Minibinder variants against glutathione peroxidase-like peroxiredoxin 2

The binder covers a surface of glutathione peroxidase-like peroxiredoxin 2 made mostly of loops, where leucine, phenylalanine and tryptophan side chains lie among glycines and lysines. It is a 64-residue minibinder with three helices.

Target sequence: MTTSFYDLECKDKKGESFKFDQLKGKVVLIVNVASKCGFTPQYKELEELYKKYQDKGFVILGFPCNQFGKQEPGSDEQITEFCQLNYGVTFPIMKKIDVNGSNADSVYNYLKSQKAGLLGFKGIKWNFEKFLVDSNGKVVQRFSSLTKPSSLDQEIQSLLSK

Starting binder sequence: QSPEEIEAELQFLGDKVRIPAEKRLGRKATAEELKNAIREQYKGEDEDPALETEFNALVAVLQQ

Folding the sequences together gives this model.
């Protein structure tokens, strides 16, 4: 049987279980992140989206990942502190994971199964890829590293209105 | 996605493999060396049937 989005579970920054059934009814943006990437200005845009929509049922989950250029080497506590101090991030930053390969986190194996990236390839290709999930748990779109978070504003608003 | 956006993403991803590979080599990489670097970058995703399409597209952009 195929697992639903709401059957998923990950670890938060403290290593404690974060079950996705608590996300029912919310629009969710899931992003693999790195603190030493050239795309770190995207943290600021993600925070702006979060602040704009968090009270309307929008959640962002950031998953630190060191698989692309080794750009996220720190501990979970160091990663969270860095994001807060340098970019003002207040959305949840989860435990660091792998997103590709035999040790890939189950959340990412699910997300990749639901939406392929460029040319039909399902693997995550770089830092700051984004998966958008509607209020019914359907993965509705996937965005490349080059897509600025600010460009998702209208789609997020539309999903929240439904 | 426009053809221009597809090409920009391919160029970006290709450079993320090419630049470190050429730094290690100390010279311009051959097409085969680029393919090997791309294969290593996506090791563990080998069973995706779309991987070869991605390879060919990335190599083609990097050889322009």
């Amino acid at each position: 049987m195929t697992t639903s989005f709401y059957d998923l579970e990950c670890k938060d920054k403290k290593g404690e279980s974060f079950k996705f059934d608590q996300l029912k009814g919310k629009v969710v943006l899931i992003v693999n992140v790195a603190s030493k990437c050239g795309f770190t200005p995207q943290y600021k845009e993600l925070e702006e989206l979060y602040k704009k929509y968090q009270d309307k049922g929008f959640v962002i989950l950031g998953f630190p990942c060191n698989q692309f250029g080794k750009q996220e080497p720190g501990s979970d506590e160091q990663i969270t502190e860095f994001c807060q101090l340098n970019y003002g991030v207040t959305f949840p930053i989860m435990k660091k994971i792998d997103v590709n390969g035999s040790n890939a986190d189950s959340v990412y194996n699910y997300l990749k199964s639901q939406k392929a990236g460029l040319l039909g390839f399902k693997g995550i290709k770089w830092n700051f890829e984004k998966f958008l999930v509607d209020s019914n748990g359907k993965v509705v779109q996937r965005f490349s590293s080059l897509t600025k978070p600010s460009s998702l504003d209208q789609e997020i608003q539309s999903l929240l209105s439904k | 996605q426009s053809p221009e956006e597809i090409e920009a993403e391919l160029q970006f991803l290709g450079d993320k493999v090419r630049i470190p590979a050429e730094k290690r080599l100390g010279r311009k990489a051959t097409a085969e060396e680029l393919k090997n670097a791309i294969r290593e970058q996506y090791k563990g995703e080998d069973e995706d049937p779309a991987l070869e399409t991605e390879f060919n597209a990335l190599v083609a952009v990097l050889q322009q």

All structures and outcomes here are computed rather than measured, so real binding may differ. Each design makes one mutation in the binder and is compared with the parent, meaning the best design so far.

1. Q: F12, in the binder's first helix, rests against target F39, W126 and L146. Would F12A hurt the binder's grip on the target?
A: Yes, predicted binding is far weaker, and the parent stays. The variant cannot be placed reliably on the target, so its contacts are unknown. Alanine's methyl group probably cannot fill the space that the ring occupies among these hydrophobic side chains.

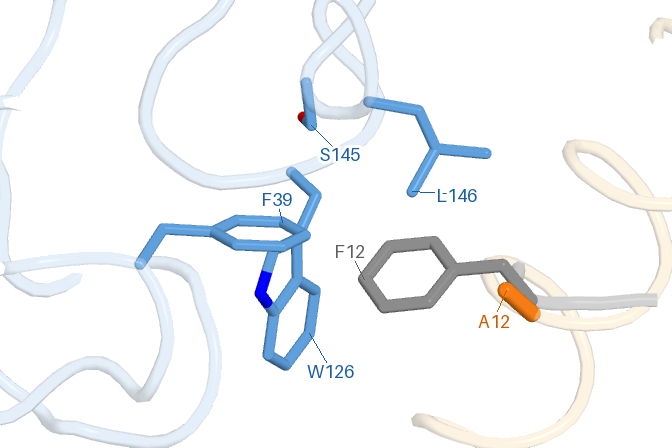
F12A laid onto the parent's pose near target F39, W126, S145 and L146, with the old side chain gray, the new one orange and target residues blue. The close-ups each come from a single predicted structure, whose polar contacts are dashed; the discussion ignores those that don't recur across predictions.

2. Q: A50, in the binder's third helix, lies against target G120 and F121. If A50I were the only difference from the parent, would binding remain the same?
A: No, it is predicted to decrease. Isoleucine keeps F121 but loses G120, and the binder shifts. Binder Y42 and E45 leave target F121, and E45 loses its salt bridge to target K112. The larger side chain probably prevents a close approach to this loop.

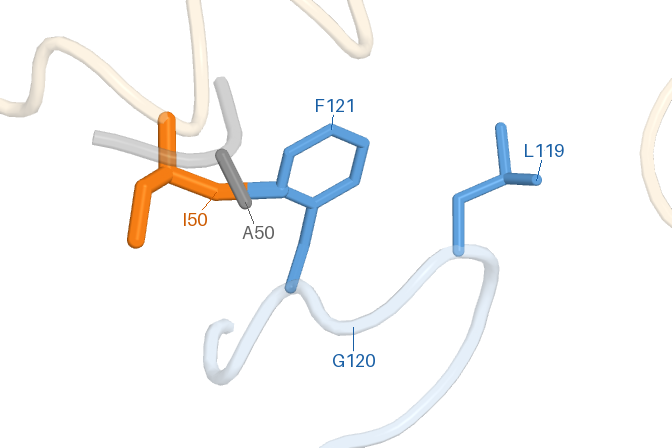
A50I beside target L119, G120 and F121.

3. Q: Binder I6, in the first helix, touches target L118. How does I6H fare against the parent?
A: About equally in the prediction, so I6 stays. Histidine touches L118 and also reaches target L119. Its ring seems an adequate substitute against these leucines, though the wider contact brings no clear benefit.

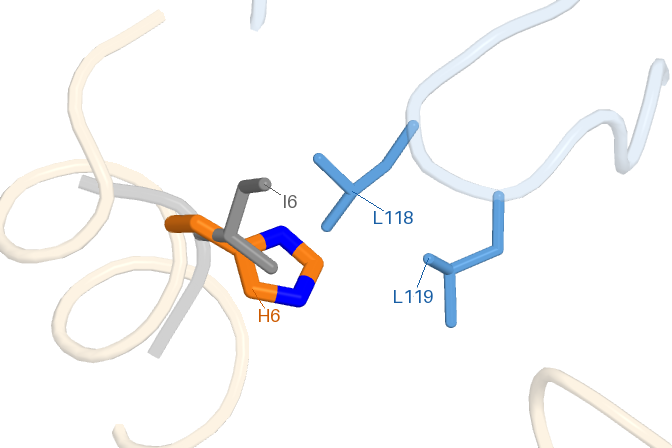
I6H beside target L118 and L119.

4. Q: Binder K16, in the first helix, lies against target W126. Does K16Y improve binding?
A: No, predicted binding is far worse. No dependable bound arrangement emerges, leaving no contacts to explain the result. A flexible lysine can lay its chain and positive charge along a tryptophan ring, which a rigid, neutral tyrosine may be unable to imitate.

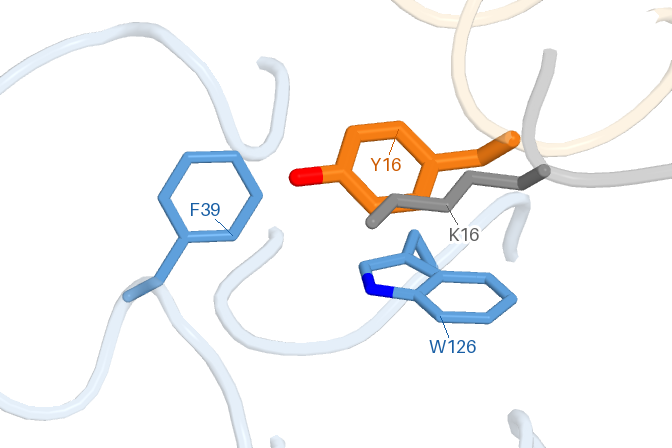
K16Y beside target F39 and W126.

5. Q: The methyl group of binder A50 sits by target G120 and F121. If we introduced A50F, should we expect the binder to improve?
A: No, expect a decline. The new ring touches F121 but not G120. Binder Y42 loses target F121, while binder E45 loses target G123 and its salt bridge to K112. As with isoleucine, extra bulk seems to disturb the neighboring contacts.

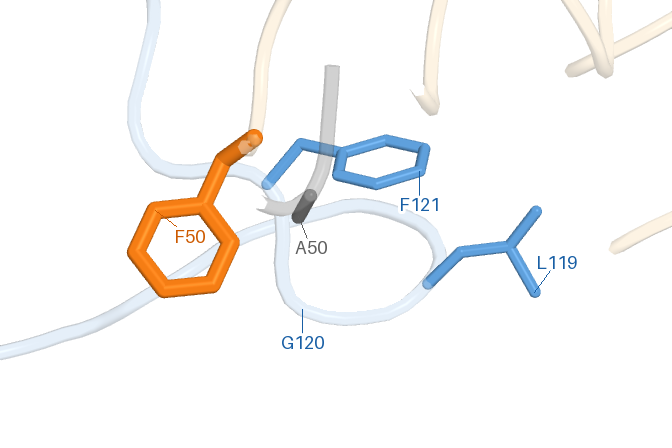
A50F beside target L119, G120 and F121.

6. Q: Binder L51, in the third helix, leans on target F121. How would binding shift if the binder took on L51E?
A: It is predicted to weaken. Glutamate still touches F121, and binder F55 now does too, but binder D48 loses target F121 and K122, and binder A50 leaves target G120. A carboxylate is probably a poorer partner than leucine for the nonpolar ring.

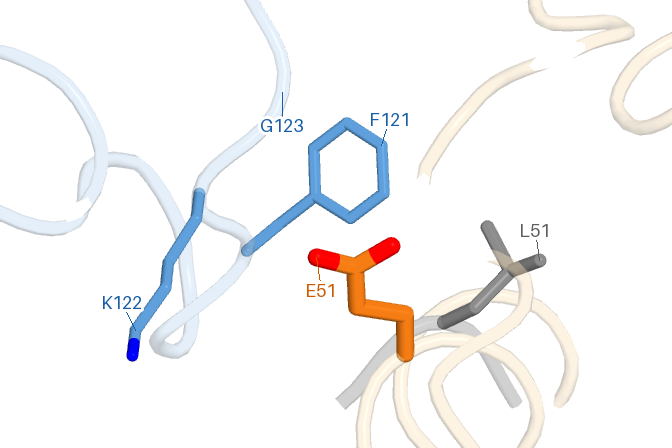
L51E beside target F121, K122 and G123.

7. Q: Binder G44, in the loop between the second and third helices, just grazes target G101. Would G44T loosen the binder's hold?
A: Yes, modelled binding is much weaker. Threonine finds no lasting contact, and its neighbor E45 loses target N100, the hydrogen bond to the G101 backbone and the K112 salt bridge. Glycine may allow a loop shape that a branched side chain resists.

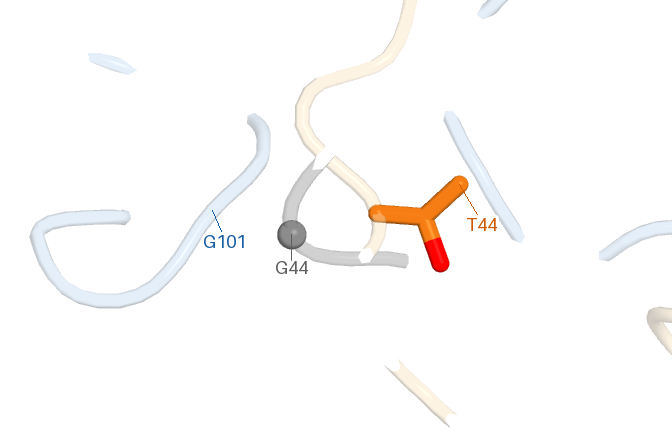
G44T beside target G101.

8. Q: Binder D48, in the same loop, touches target F121 and hydrogen-bonds to the backbone of target K122. With D48V as the only change, would binding remain the same?
A: Yes, it is predicted to stay about level, and D48 is retained. Valine makes no persistent target contact, and binder E54 stops touching target K125. The aspartate's contacts therefore seem dispensable, at least when a compact residue replaces it.

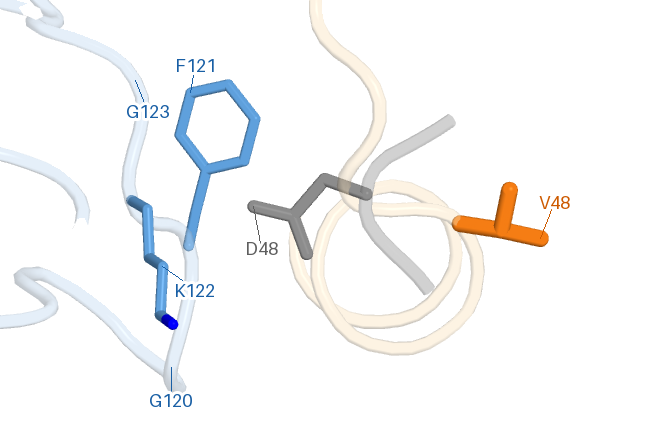
D48V beside target G120, F121, K122 and G123.

9. Q: The long side chain of binder K16 meets target W126. How does K16N compare with the parent?
A: It fares far worse in the prediction. Asparagine still touches W126, but binder E45 and D48 lose target F121, and D48 loses its hydrogen bond to target K122. Merely reaching the tryptophan seems insufficient, and length, positive charge or both may matter.

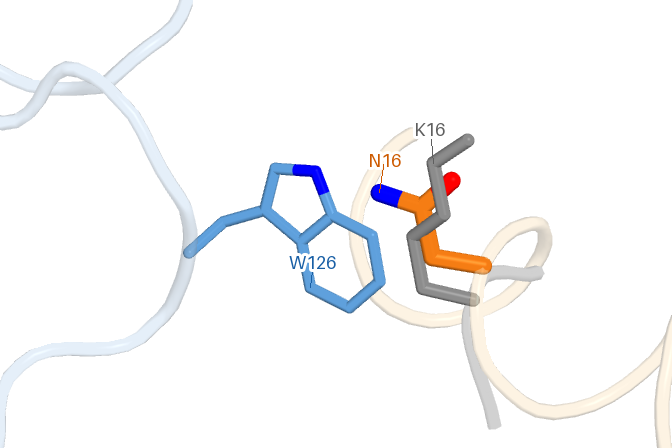
K16N beside target W126.

10. Q: Binder L58, in the third helix, has no lasting contact with the target. Does L58M improve binding?
A: Yes, predicted binding improves, and this design becomes the parent. Methionine brushes target K125, while binder T53 loses target L119. An unbranched, flexible side chain may fit the edge of the interface better, although so light a contact hardly explains the gain.

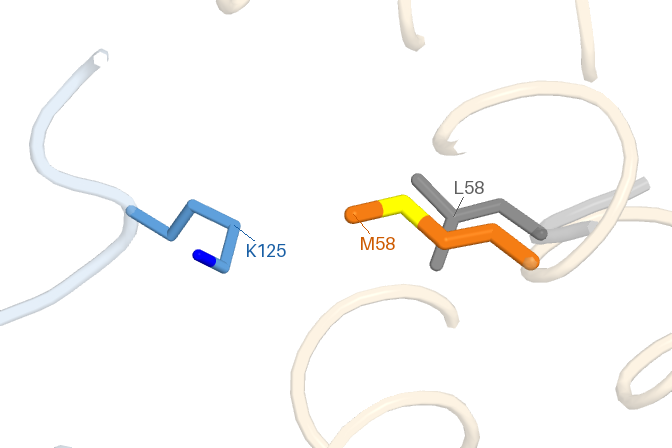
L58M beside target K125.

11. Q: Binder F55, also in the third helix, does not consistently touch the target. Should we expect an improvement from F55I?
A: Yes, improvement is expected, and F55I joins L58M in the parent. Isoleucine makes no regular target contact either, but binder E9 gains a salt bridge to target K125. The effect is probably indirect, perhaps through the way the binder's helices settle against each other.

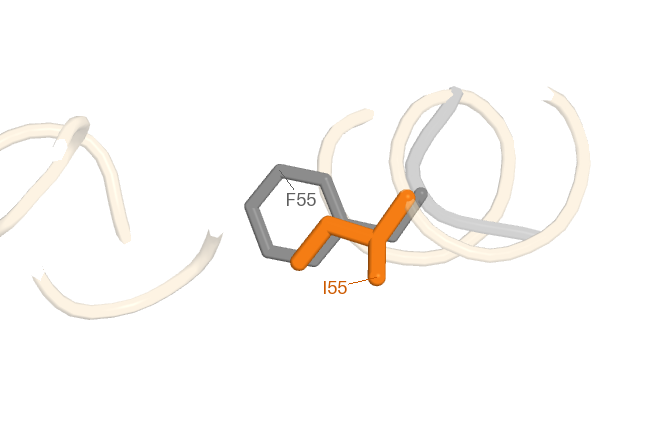
F55I, with no target residue close enough to be drawn.

12. Q: In the parent carrying M58 and I55, binder A50 touches target G120 and F121. How would binding shift with A50I here?
A: It is predicted to weaken sharply. Isoleucine again keeps only F121. Binder D48 gains a salt bridge to target K112, but binder E9 loses its bridge to K125, Y42 leaves target F121, and E45 loses its hydrogen bond to target G101. Space at position 50 appears tight in this parent too.

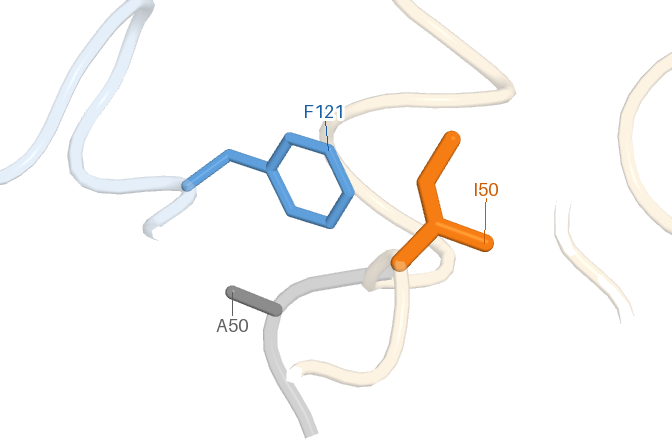
A50I beside target F121, with the parent laid onto the new pose.

13. Q: Binder loop residue D48 meets target F121 and the K122 backbone. Would D48W hurt the binder's grip?
A: Yes, computed binding falls steeply. Tryptophan finds no stable partner on the target. Binder E45 loses its bonds to target G101 and K112, and binder E9 its salt bridge to target K125. Since valine is tolerated in an earlier parent, the large ring is a likelier cause than the missing aspartate.

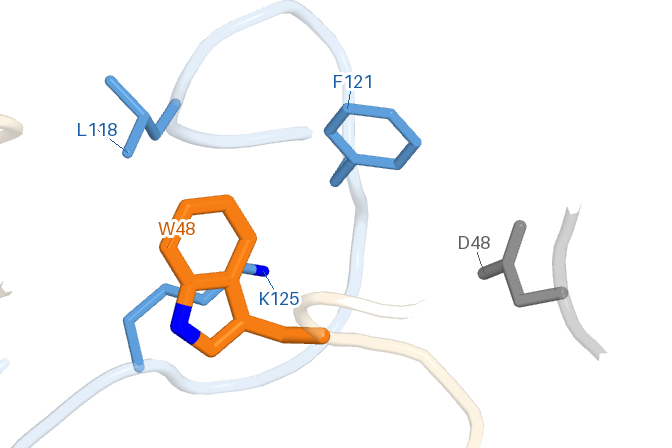
D48W beside target L118, F121 and K125, with the parent laid onto the new pose.

14. Q: Binder L13, within the first helix, presses against target K125. If L13P were the only difference, would binding hold steady?
A: No, a large decrease is predicted, and the binder's position on the target becomes uncertain. Proline lacks the backbone hydrogen that a helix uses for hydrogen bonding, so it probably distorts the stretch that presents binder F12 and K16.

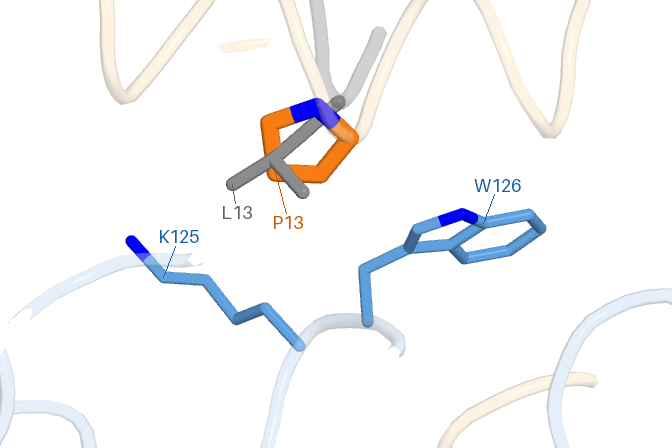
L13P beside target K125 and W126.

15. Q: L13V changes the same binder leucine, which lies against target K125. How does this design fare against the parent?
A: It is predicted to fare better, and V13 is carried forward with I55 and M58. Valine keeps the K125 contact. Binder I6 reaches target L119 and binder Q41 hydrogen-bonds to the backbone of target Q67, although binder E45 leaves target G123 and binder E9 nears the like charge of target E129. A shorter hydrophobic side chain may let the binder seat more favorably.

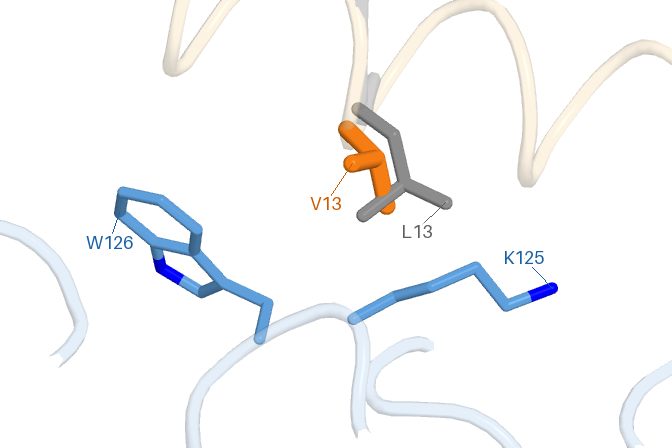
L13V beside target K125 and W126.

16. Q: Binder K16, a helical turn beyond V13, contacts target W126. Does K16R improve binding?
A: No, it is roughly neutral in the prediction, so lysine stays. Arginine keeps the W126 contact, binder V13 now touches that ring too, and binder E54 loses target L119. Set beside tyrosine and asparagine, this suggests that the position suits a long, flexible, positively charged side chain.

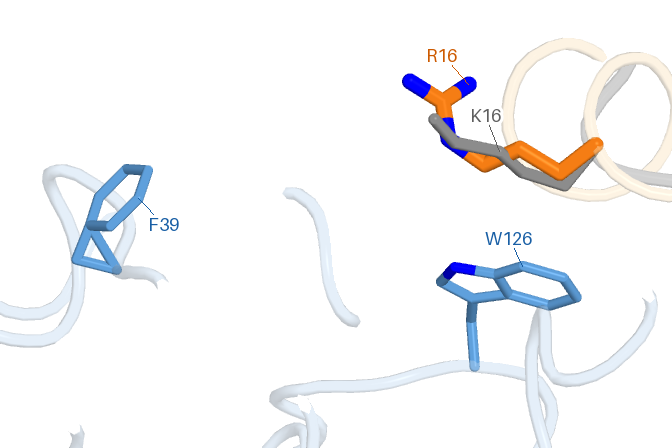
K16R beside target F39 and W126.

17. Q: Binder loop residue G44 makes only glancing contact with target G101. If we introduced G44H, should the binder improve?
A: No, expect a decline. Histidine settles against G101 and binder E45 regains target G123, so the contacts do not explain the loss. Together with threonine, the result suggests that the loop benefits from glycine's backbone freedom.

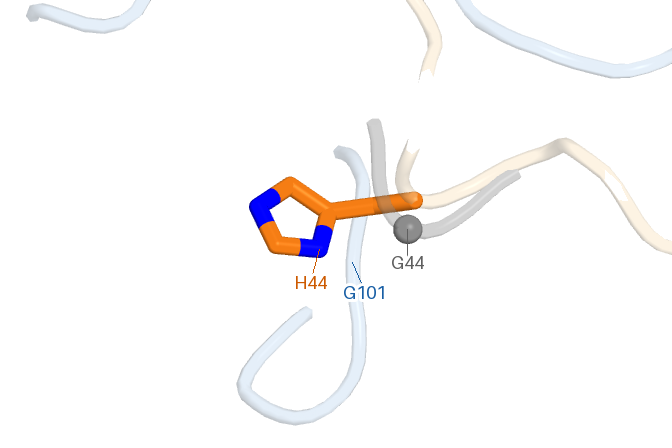
G44H beside target G101.

18. Q: Binder E5, early in the first helix, lightly brushes target L118. How would binding shift with E5Y?
A: It is predicted to change little, and the parent stays. Tyrosine lies against L118 and hydrogen-bonds to target S144 and T147, while binder E45 regains target G123. The new hydrogen bonds may do little more than replace bonds to water.

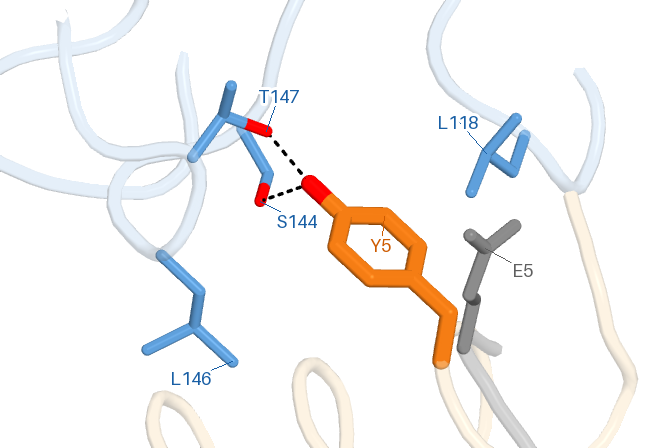
E5Y beside target L118, S144, L146 and T147.

The best design overall carries L13V, F55I and L58M. It is predicted to bind far better than the starting binder, and its interface is modelled with confidence.

Final binder sequence: QSPEEIEAELQFVGDKVRIPAEKRLGRKATAEELKNAIREQYKGEDEDPALETEINAMVAVLQQ

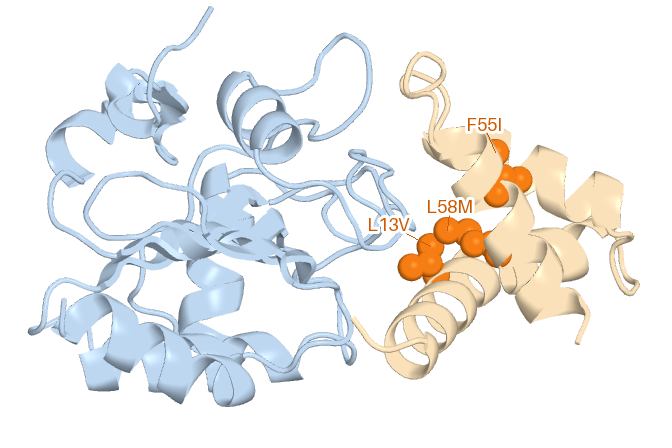
The whole final complex, with the target pale blue, the binder pale orange and the side chains changed by L13V, F55I and L58M as orange spheres.

The predictions favor a binder that covers target W126 and F121 and stays close to the loop between them. At W126, they favor an aromatic ring at binder position 12 and lysine or arginine at 16. Around F121, the best design places binder Y42, E45, D48, A50, L51 and E54, with small alanine preferred at 50 and nonpolar leucine at 51. Glycine is favored at 44, next to the E45 that bonds to target G101 and K112. Target K125 is met by valine at binder position 13, by Y42 and by salt bridges from binder E9 and E54. The roles of E9, Y42, E45 and E54 are inferred from contacts alone, since none is mutated. Isoleucine at 55 and methionine at 58 improve predicted binding despite little direct contact.

The predictions argue against trimming binder F12 to alanine, putting proline at 13, using tyrosine or asparagine at 16, replacing G44 with threonine or histidine, placing tryptophan at 48, adding bulk at 50 or putting glutamate at 51. Added contacts at binder positions 5 and 6 are tolerated but bring no clear predicted gain.